# Antibody Fv variants against Fusobacterium ThiS

The target was the sulfur carrier protein ThiS from Fusobacterium.

Target sequence: MKIILNGVEEEIEKEIILKEFIEKTSIEKNITLSGAVVLINDNLIKKDNWQDVTIKENDVVEVLVFVSGG

Starting Fv, numbered sequentially along each chain: VH: QVQLQQSGPRLVRPSQTLSLTCAISGDSVTKPGARWSWIRQSPSRGLEWLGRTSLGKEPANYYAVSVKSRITVNPDTSRNQFTLQLNSVTPEDTALYYCARGGTGKEGRHAFDYWGQGTLVTVSS VL: QSALTQPASVSGSPGQSITISCTGTSSNIGRENYISWYQQHPDKAPKVLLYDVSKRPSGVSSRFSGSKSGNTASLTISGLQAEDQADYHCSSFTEDLTYVFGGGTKLTVL

Modelled complex:
């Protein structure tokens, strides 16, 4: 199934809990997402709610990363 | 080729509602990831982002704090356009109003890559 | 008042390099990766020059470059040309999911 992740089409095998998706993406990309802000279909999903949200086909997912200092 | 064509009145009296329309060609207001914004420009304040809407499974609307109590931005899927309504206008709302697209593709997701031609709106008695 | 501070005007001669600053806070510049620059000629809509601090869209000259240090983003125009005479605006997409603009800078090519 297809989603849009940060403006790029991505393939995922099946529907996935947002928290699980972020953890897998952090491991696969070797990046830290502890300070990330996540939008699904332009709606902000607070970190405490990542376990309660499922990414589905055609979802537009944005993971905004903020970095302190250069 | 994406084009944004603006329409609406150029003179609005104080306390009335300013209504503008942005018609989209070469793209769809329902395009996933697209964000549809209104931005105004005045000599005293420069460019000022007012608000946006998006259209997907659950449309989201975001507005600047300065106008949040008076603004509505809505998509119109049947006409492939989006609108601005700004209530209770004063002469401080006199400006050149633009519509703009952002939030698509990997290039410039949070920049405005296409702009309408601009509509100068005067708020005066 | 603009959330981001730009010089009101800058000037340069053809062939020189100039830099336009855009200064804000940690929350709207220092920690932000979503900073854009726009060129606006008289009576025209703005045109995006740079996005994500330093990236150029297709069709934008490599004479335009961008950087960020601390709470200041910078646009540099090298090899200044007469057609670069325009207004320049910076913008940031912030953590509260809104946009802010600088006050704009008028570039004069002498």
């Amino acid at each position: 199934m297809k989603i849009i992740l940060n403006g790029v089409e991505e393939e995922i095998e099946k529907e996935i809990i947002l928290k699980e998706f972020i953890e897998k993406t952090s491991i696969e990309k070797n990046i830290t997402l502890s300070g990330a802000v996540v939008l699904i279909n332009d709606n902000l999903i607070k970190k405490d709610n990542w376990q309660d949200v499922t990414i589905k086909e055609n979802d537009v997912v944005e993971v905004l990363v903020f970095v302190s200092g250069g | 080729q994406v084009q944004l064509q603006q329409s609406g009145p150029r003179l609005v009296r104080p306390s009335q509602t300013l209504s503008l329309t942005c018609a989209i060609s070469g793209d769809s207001v329902t395009k996933p990831g697209a964000r549809w914004s209104w931005i105004r420009q005045s000599p005293s304040r420069g460019l000022e982002w007012l608000g946006r809407t998006s259209l997907g499974k659950e449309p989201a609307n975001y507005y600047a704090v300065s106008v949040k109590s008076r603004i509505t931005v809505n998509p119109d899927t049947s006409r492939n356009q989006f609108t601005l309504q700004l209530n209770s206008v004063t002469p401080e709302d006199t400006a050149l109003y633009y519509c703009a697209r952002g939030g698509t593709g990997k290039e410039g997701r949070h920049a405005f890559d296409y702009w309408g031609q601009g509509t100068l709106v005067t708020v005066s008695s | 008042q603009s959330a981001l501070t730009q010089p009101a005007s800058v000037s340069g001669s053809p062939g020189q390099s100039i830099t336009i600053s855009c200064t804000g806070t940690s929350s709207n510049i220092g920690r932000e990766n979503y900073i854009s620059w726009y060129q606006q000629h008289p009576d025209k809509a703005p045109k995006v020059l740079l996005y994500d601090v330093s990236k150029r869209p297709s069709g934008v000259s490599s004479r335009f470059s961008g950087s960020k240090s601390g709470n200041t983003a910078s646009l540099t125009i090298s090899g200044l040309q007469a057609e670069d005479q325009a207004d320049y605006h910076c913008s940031s997409f912030t953590e509260d999911l809104t946009y802010v603009f600088g006050g704009g800078t008028k570039l004069t090519v002498l």

All structures and binding effects were computed predictions, not measurements.

## 1. Heavy R52Y

Heavy R52Y replaced a CDR-H2 arginine that formed a salt bridge with target Asp42. Relative to the starting design, the initial baseline, it made the Fv a poorer predicted binder. No reliable pose emerged, plausibly because neutral tyrosine could not replace the charge pairing.

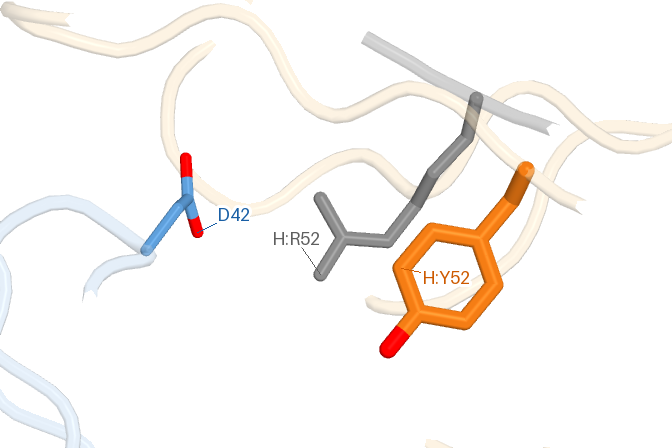
Heavy R52Y beside target Asp42, with the old side chain gray, the new one orange and the target blue. In every panel, a dashed line is a polar contact in that particular model; only those that persist from model to model count as bonds in the text.

## 2. Light R31Y

Light R31Y changed a CDR-L1 residue resting against target Val67. The variant was expected to bind far more weakly than the baseline. Its placement was uncertain; a large, rigid ring may have been hard to accommodate here.

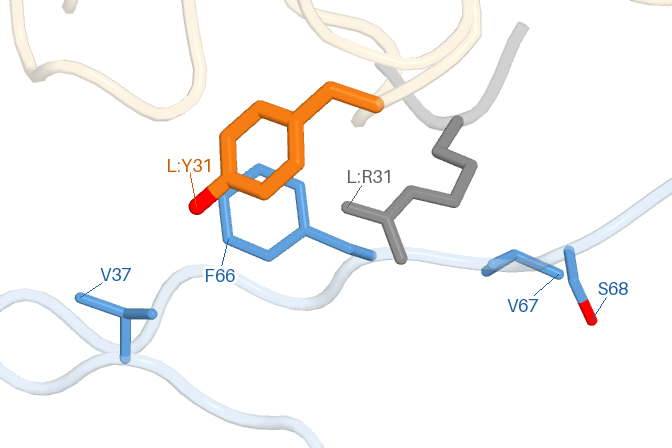
Light R31Y laid onto the baseline pose, near target Phe66, Val67 and Ser68.

## 3. Heavy R109E and light N33D/E95Y

Heavy R109E replaced a CDR-H3 arginine that contacted target Asn6 and Gly7 and paired with Glu62. Light N33D/E95Y altered a hydrogen-bond partner of the target Val65 backbone and a contact with Phe66, respectively. With these edits, predicted binding was greatly weakened. No dependable complex resulted. Repulsion from target Glu62 was one possible cause, but no edit was isolated.

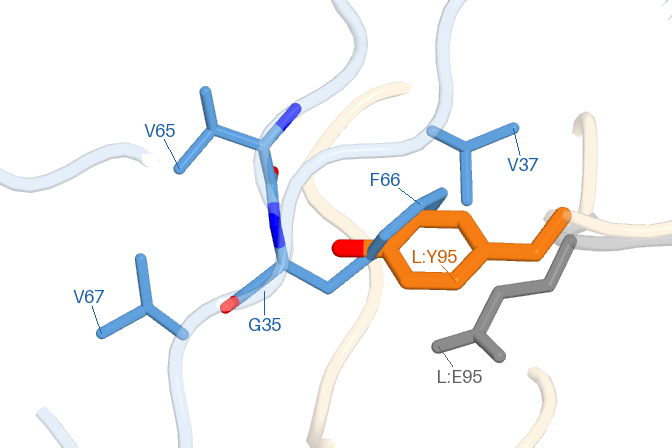
Light E95Y laid onto the baseline pose, near target Val37, Val65 and Phe66.

## 4. Heavy R52D/S54W/G105V

Heavy R52D/S54W/G105V replaced Arg52 and Ser54, both polar partners of target Asp42, and Gly105, which grazed target Gly7. The combination appeared highly detrimental to modelled binding. The new contacts were unresolved, though like-charge repulsion and added bulk could each have contributed.

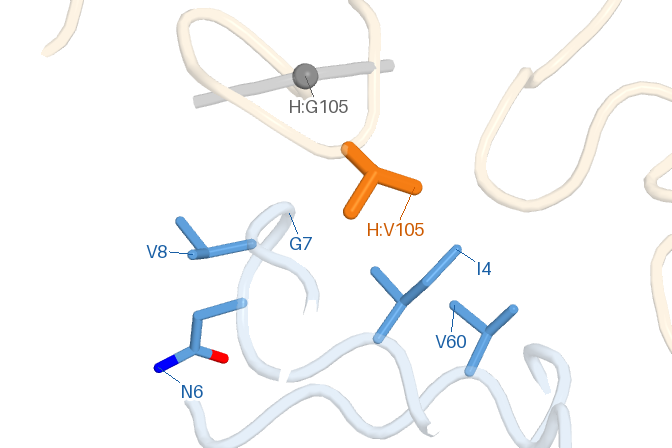
Heavy G105V laid onto the baseline pose, near target Asn6, Gly7 and Val8.

## 5. Heavy H110N

Heavy H110N replaced a CDR-H3 histidine hydrogen-bonded to target Glu62. It made the Fv a far better predicted binder, and this design became the baseline. Asn110 only brushed target Leu64, while heavy Lys57 gained packing against target Asn41. These small changes did not explain so large a gain.

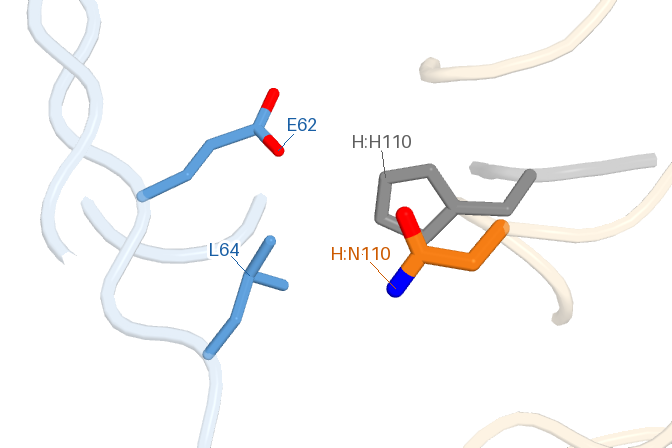
Heavy H110N beside target Glu62 and Leu64.

## 6. Heavy E58N and light R31W/Y34F

Heavy E58N changed a hydrogen-bond partner of target Asn43. Light R31W/Y34F replaced Arg31, beside target Val67, and Tyr34, which lay against target Leu64 and Phe66 and hydrogen-bonded to the Val65 backbone. Much weaker binding was expected than for the baseline. The variant could not be placed reliably; the bulky tryptophan and missing tyrosine hydroxyl were both plausible causes.

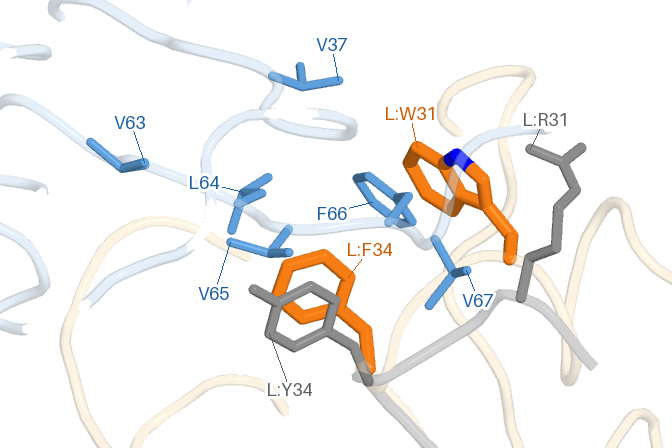
Light R31W/Y34F laid onto the baseline pose, along target Leu64 to Val67.

## 7. Heavy G56N

Heavy G56N added a side chain at a CDR-H2 position with no persistent target contact. With this edit, predicted binding improved, and it was carried forward. Asn56 and heavy Glu58 both now packed against target Asn41, suggesting a closer fit between the loops.

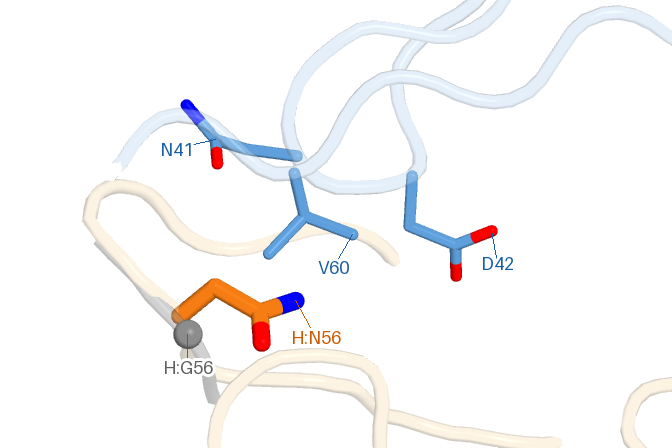
Heavy G56N beside target Asn41, Asp42 and Val60.

## 8. Light R31V

Light R31V shortened a residue that packed against target Val67 and shared a backbone-to-backbone hydrogen bond with it. The variant was expected to bind about as tightly as the baseline, which was kept. Valine preserved both interactions and reached target Ser68, although light Asn33 lost its bond to the target Val65 backbone. Arginine's charge seemed dispensable.

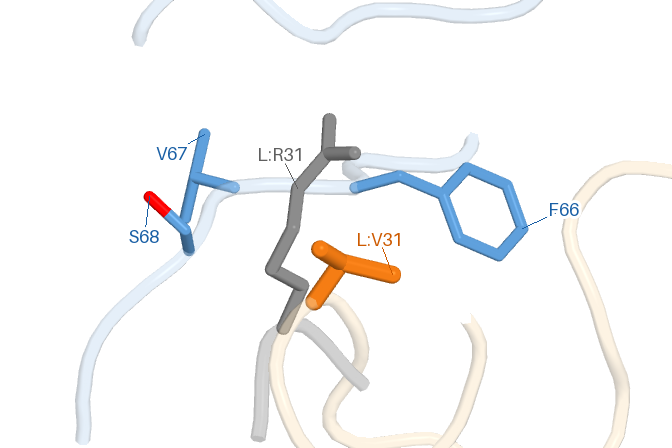
Light R31V beside target Phe66, Val67 and Ser68.

## 9. Heavy R35G and light Y34V/F93I

Heavy R35G removed the CDR-H1 side chain salt-bridged to target Asp42 and Glu62, while light Y34V/F93I replaced aromatic rings lying against target Leu64. Together they appeared very harmful to predicted binding. Gly35 and Val34 held no stable contacts, and Ile93 merely grazed target Phe66. New contacts with target Leu44 apparently could not offset the combined loss of charge pairing and aromatic packing.

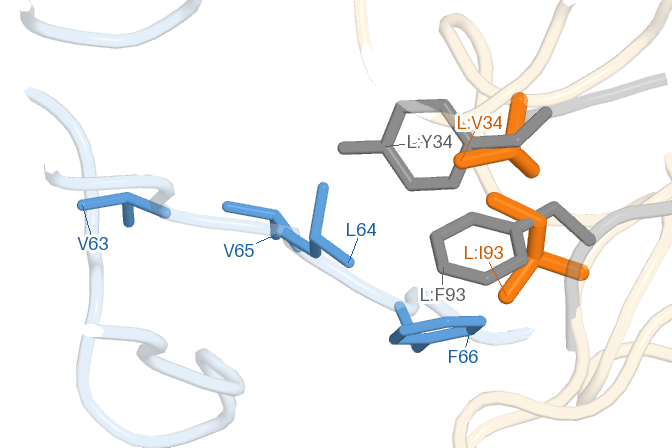
Light Y34V/F93I along target Val63 to Phe66.

## 10. Heavy R35D

Heavy R35D reversed the charge of the residue bridging target Asp42 and Glu62. It made the Fv a far poorer predicted binder than the baseline. No trustworthy pose was obtained, consistent with placing a carboxylate among acidic residues that had lost a positive partner.

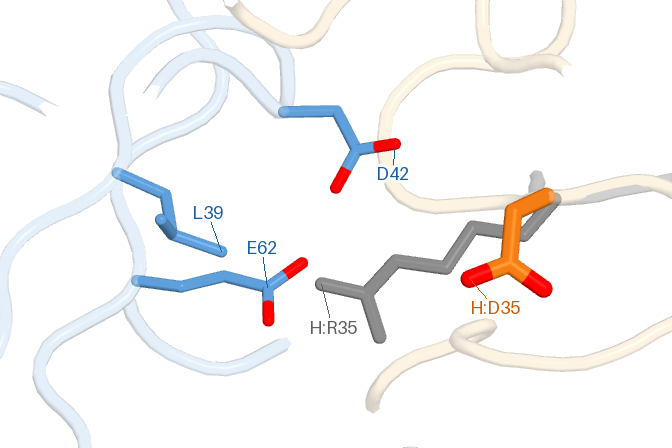
Heavy R35D laid onto the baseline pose, near target Leu39, Asp42 and Glu62.

## 11. Heavy R52N

Heavy R52N exchanged an arginine salt-bridged to target Asp42 for a short amide. The variant was expected to bind more weakly than the baseline. Asn52 made no lasting target contact. As with tyrosine, losing the positive charge was the likely cost.

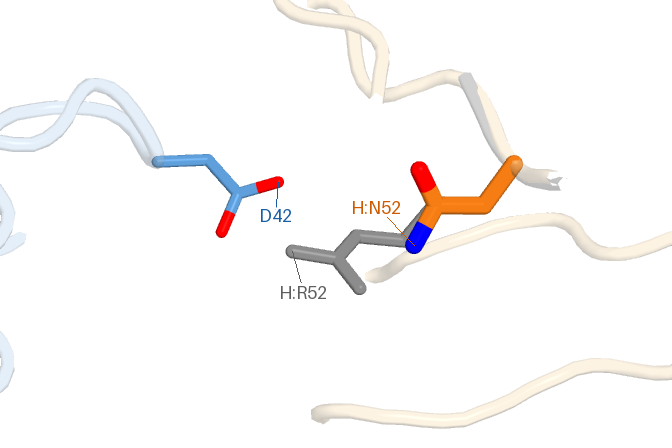
Heavy R52N beside target Asp42.

## 12. Light R31H

Light R31H put a small ring in place of the arginine against target Val67. Predicted binding was essentially unchanged, and the baseline stood. Histidine kept the packing and backbone bond and also touched target Ser68. Tyrosine's earlier penalty therefore seemed more a matter of size than aromaticity.

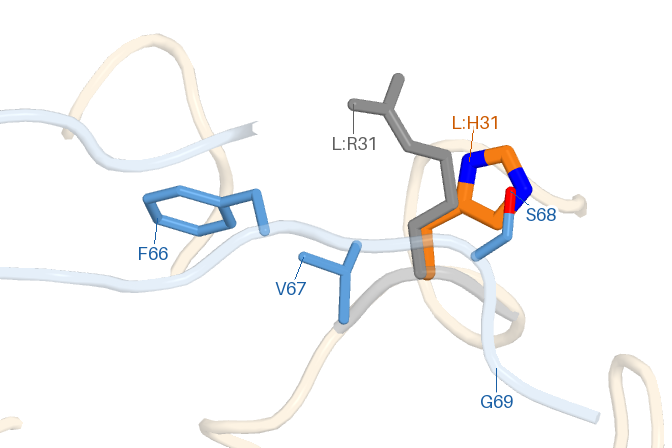
Light R31H along target Phe66 to Gly69.

## 13. Light R31K

Light R31K conserved the positive charge beside target Val67. It appeared inconsequential for modelled binding and was not retained. Lysine reproduced arginine's contacts, as might be expected where the hydrogen bond came from the backbone.

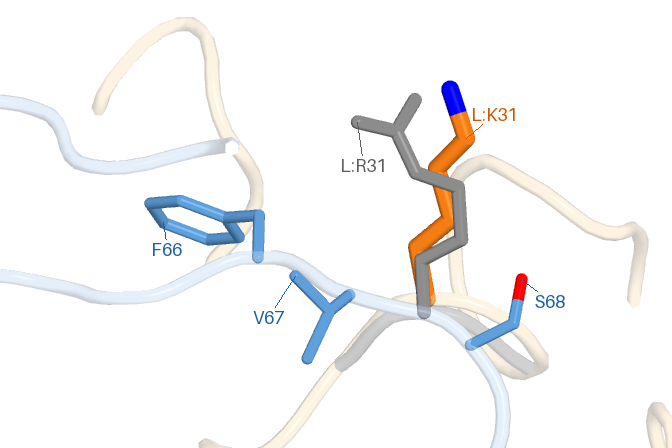
Light R31K beside target Phe66, Val67 and Ser68.

## 14. Heavy G105A and light R31K/Y34H

Heavy G105A enlarged the glycine near target Gly7, and light R31K/Y34H changed residues lining target Leu64 to Val67. The edits made the Fv a poorer predicted binder. Ala105 had no consistent contact, and Lys31 kept only its backbone bond. His34 still met target Phe66 but lost Leu64 and the Val65 hydrogen bond. Since R31K alone was neutral, Y34H was a reasonable suspect, though G105A could not be excluded.

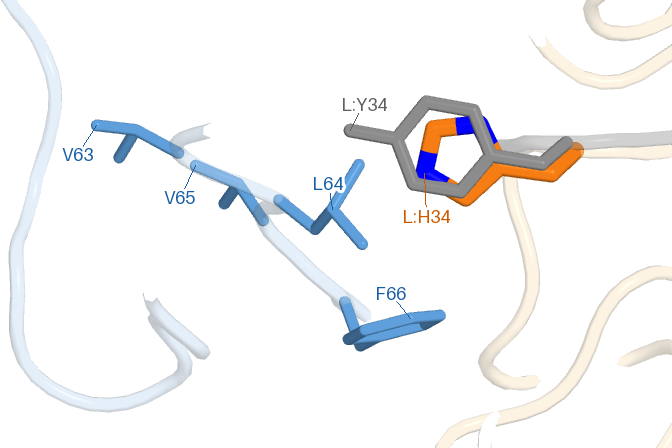
Light Y34H along target Val63 to Phe66.

## 15. Heavy E58L/T104S/R109M

Heavy E58L/T104S/R109M replaced Glu58, against target Asn41; Thr104, which had no regular partner; and Arg109, against target Asn6. The variant was expected to bind far more weakly than the baseline. Its pose was indeterminate. Hydrophobic side chains may have suited these polar loops poorly, but the edits' effects could not be separated.

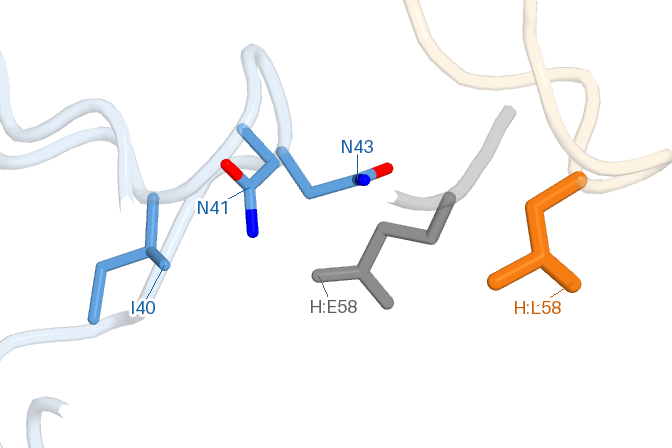
Heavy E58L laid onto the baseline pose, near target Ile40, Asn41 and Asn43.

## 16. Heavy R35N/K106N/R109G

Heavy R35N/K106N/R109G removed basic side chains that met the target at Asp42 and Glu62, at Val8, and at Asn6, respectively. With these edits, computed binding was sharply weakened. Asn35 scarcely reached target Asp42, and the other edited residues disengaged. Losing positive charge against an acidic surface probably contributed.

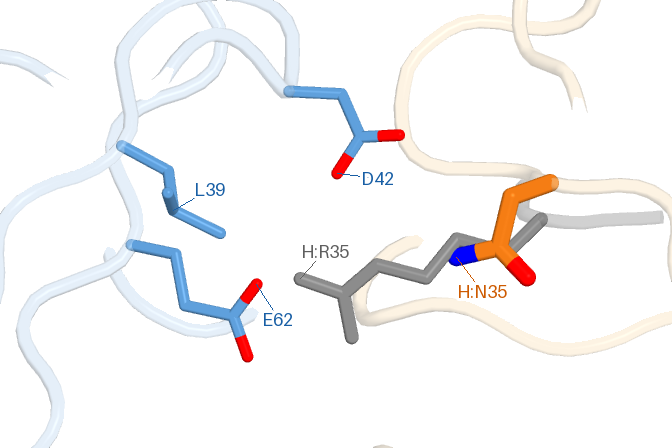
Heavy R35N beside target Leu39, Asp42 and Glu62.

## 17. Heavy K57L

Heavy K57L replaced a CDR-H2 lysine that paired with target Asp59, hydrogen-bonded to the target Glu57 backbone and packed against Asn41. It appeared strongly detrimental to predicted binding. No convincing complex formed, probably because leucine lacked the ammonium group behind those polar interactions.

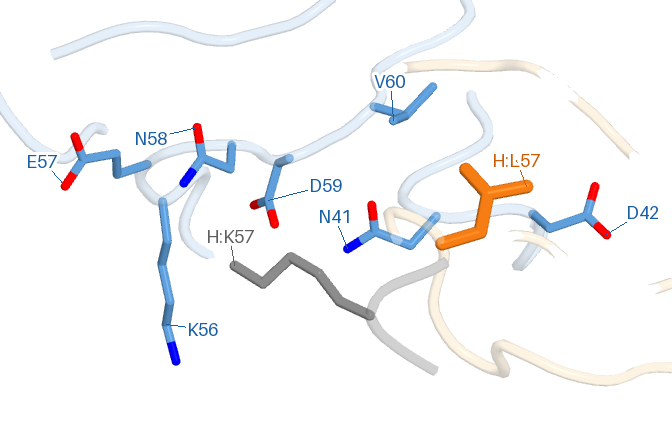
Heavy K57L laid onto the baseline pose, near target Asn41, Glu57 and Asp59.

## 18. Heavy P32L/N110H and light E32S

Heavy P32L/N110H replaced a CDR-H1 proline that skimmed target Ile4 and Val60 and reverted Asn110, loosely touching target Glu62 and Leu64. Light E32S shortened a residue against target Phe66. The edits made the Fv a better predicted binder and were kept.

Heavy Leu32 packed against Ile4 and Val60, His110 hydrogen-bonded to Glu62 and rested on Leu64, and light Ser32 still met Phe66. Leucine's hydrophobic packing was a plausible contributor, especially as histidine had earlier fared worse than asparagine at heavy 110, but no edit could be credited alone.

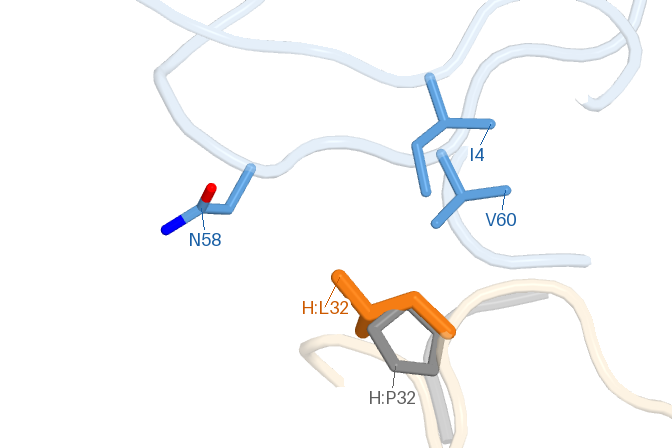
Heavy P32L beside target Ile4, Asn58 and Val60.

## The best design and what the predictions favored

Design 18 ranked highest, with far better predicted binding than the start and a confidently modelled interface. It differed from the start by heavy P32L/G56N and light E32S.

Final Fv: VH: QVQLQQSGPRLVRPSQTLSLTCAISGDSVTKLGARWSWIRQSPSRGLEWLGRTSLNKEPANYYAVSVKSRITVNPDTSRNQFTLQLNSVTPEDTALYYCARGGTGKEGRHAFDYWGQGTLVTVSS VL: QSALTQPASVSGSPGQSITISCTGTSSNIGRSNYISWYQQHPDKAPKVLLYDVSKRPSGVSSRFSGSKSGNTASLTISGLQAEDQADYHCSSFTEDLTYVFGGGTKLTVL

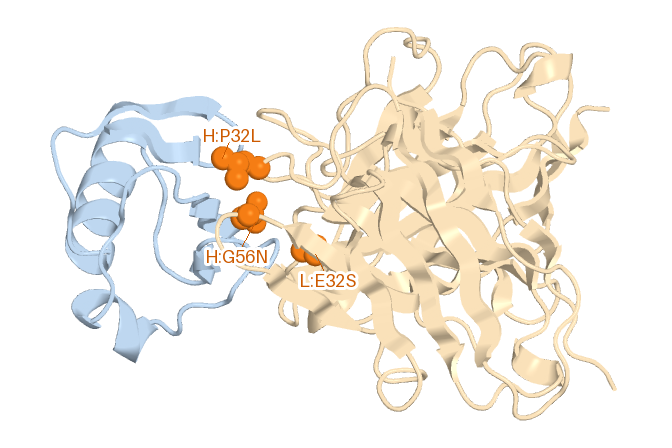
The final complex, with the target pale blue, the Fv pale orange and side chains differing from the start as orange spheres.

The predictions favored long, basic side chains facing the target's acidic residues: heavy Arg35 at Asp42 and Glu62, heavy Arg52 at Asp42, and heavy Lys57 at Asp59. Every neutral or acidic replacement tried there lowered predicted binding. Heavy Arg109 also looked worth keeping, although it was changed only in combinations.

Beside this charged patch, the models favored asparagine over glycine at heavy 56, against target Asn41. Combined edits gave more tentative support to heavy Leu32 on target Ile4 and Val60, and to aromatic light Tyr34 and Phe93 over target Leu64 and Phe66. At heavy 110, asparagine was preferred in isolation but was not tried alongside the last design's other edits.

Light 31 hydrogen-bonded through its backbone and accepted arginine, lysine, histidine or valine. The predictions argued against tyrosine there and, less certainly, tryptophan.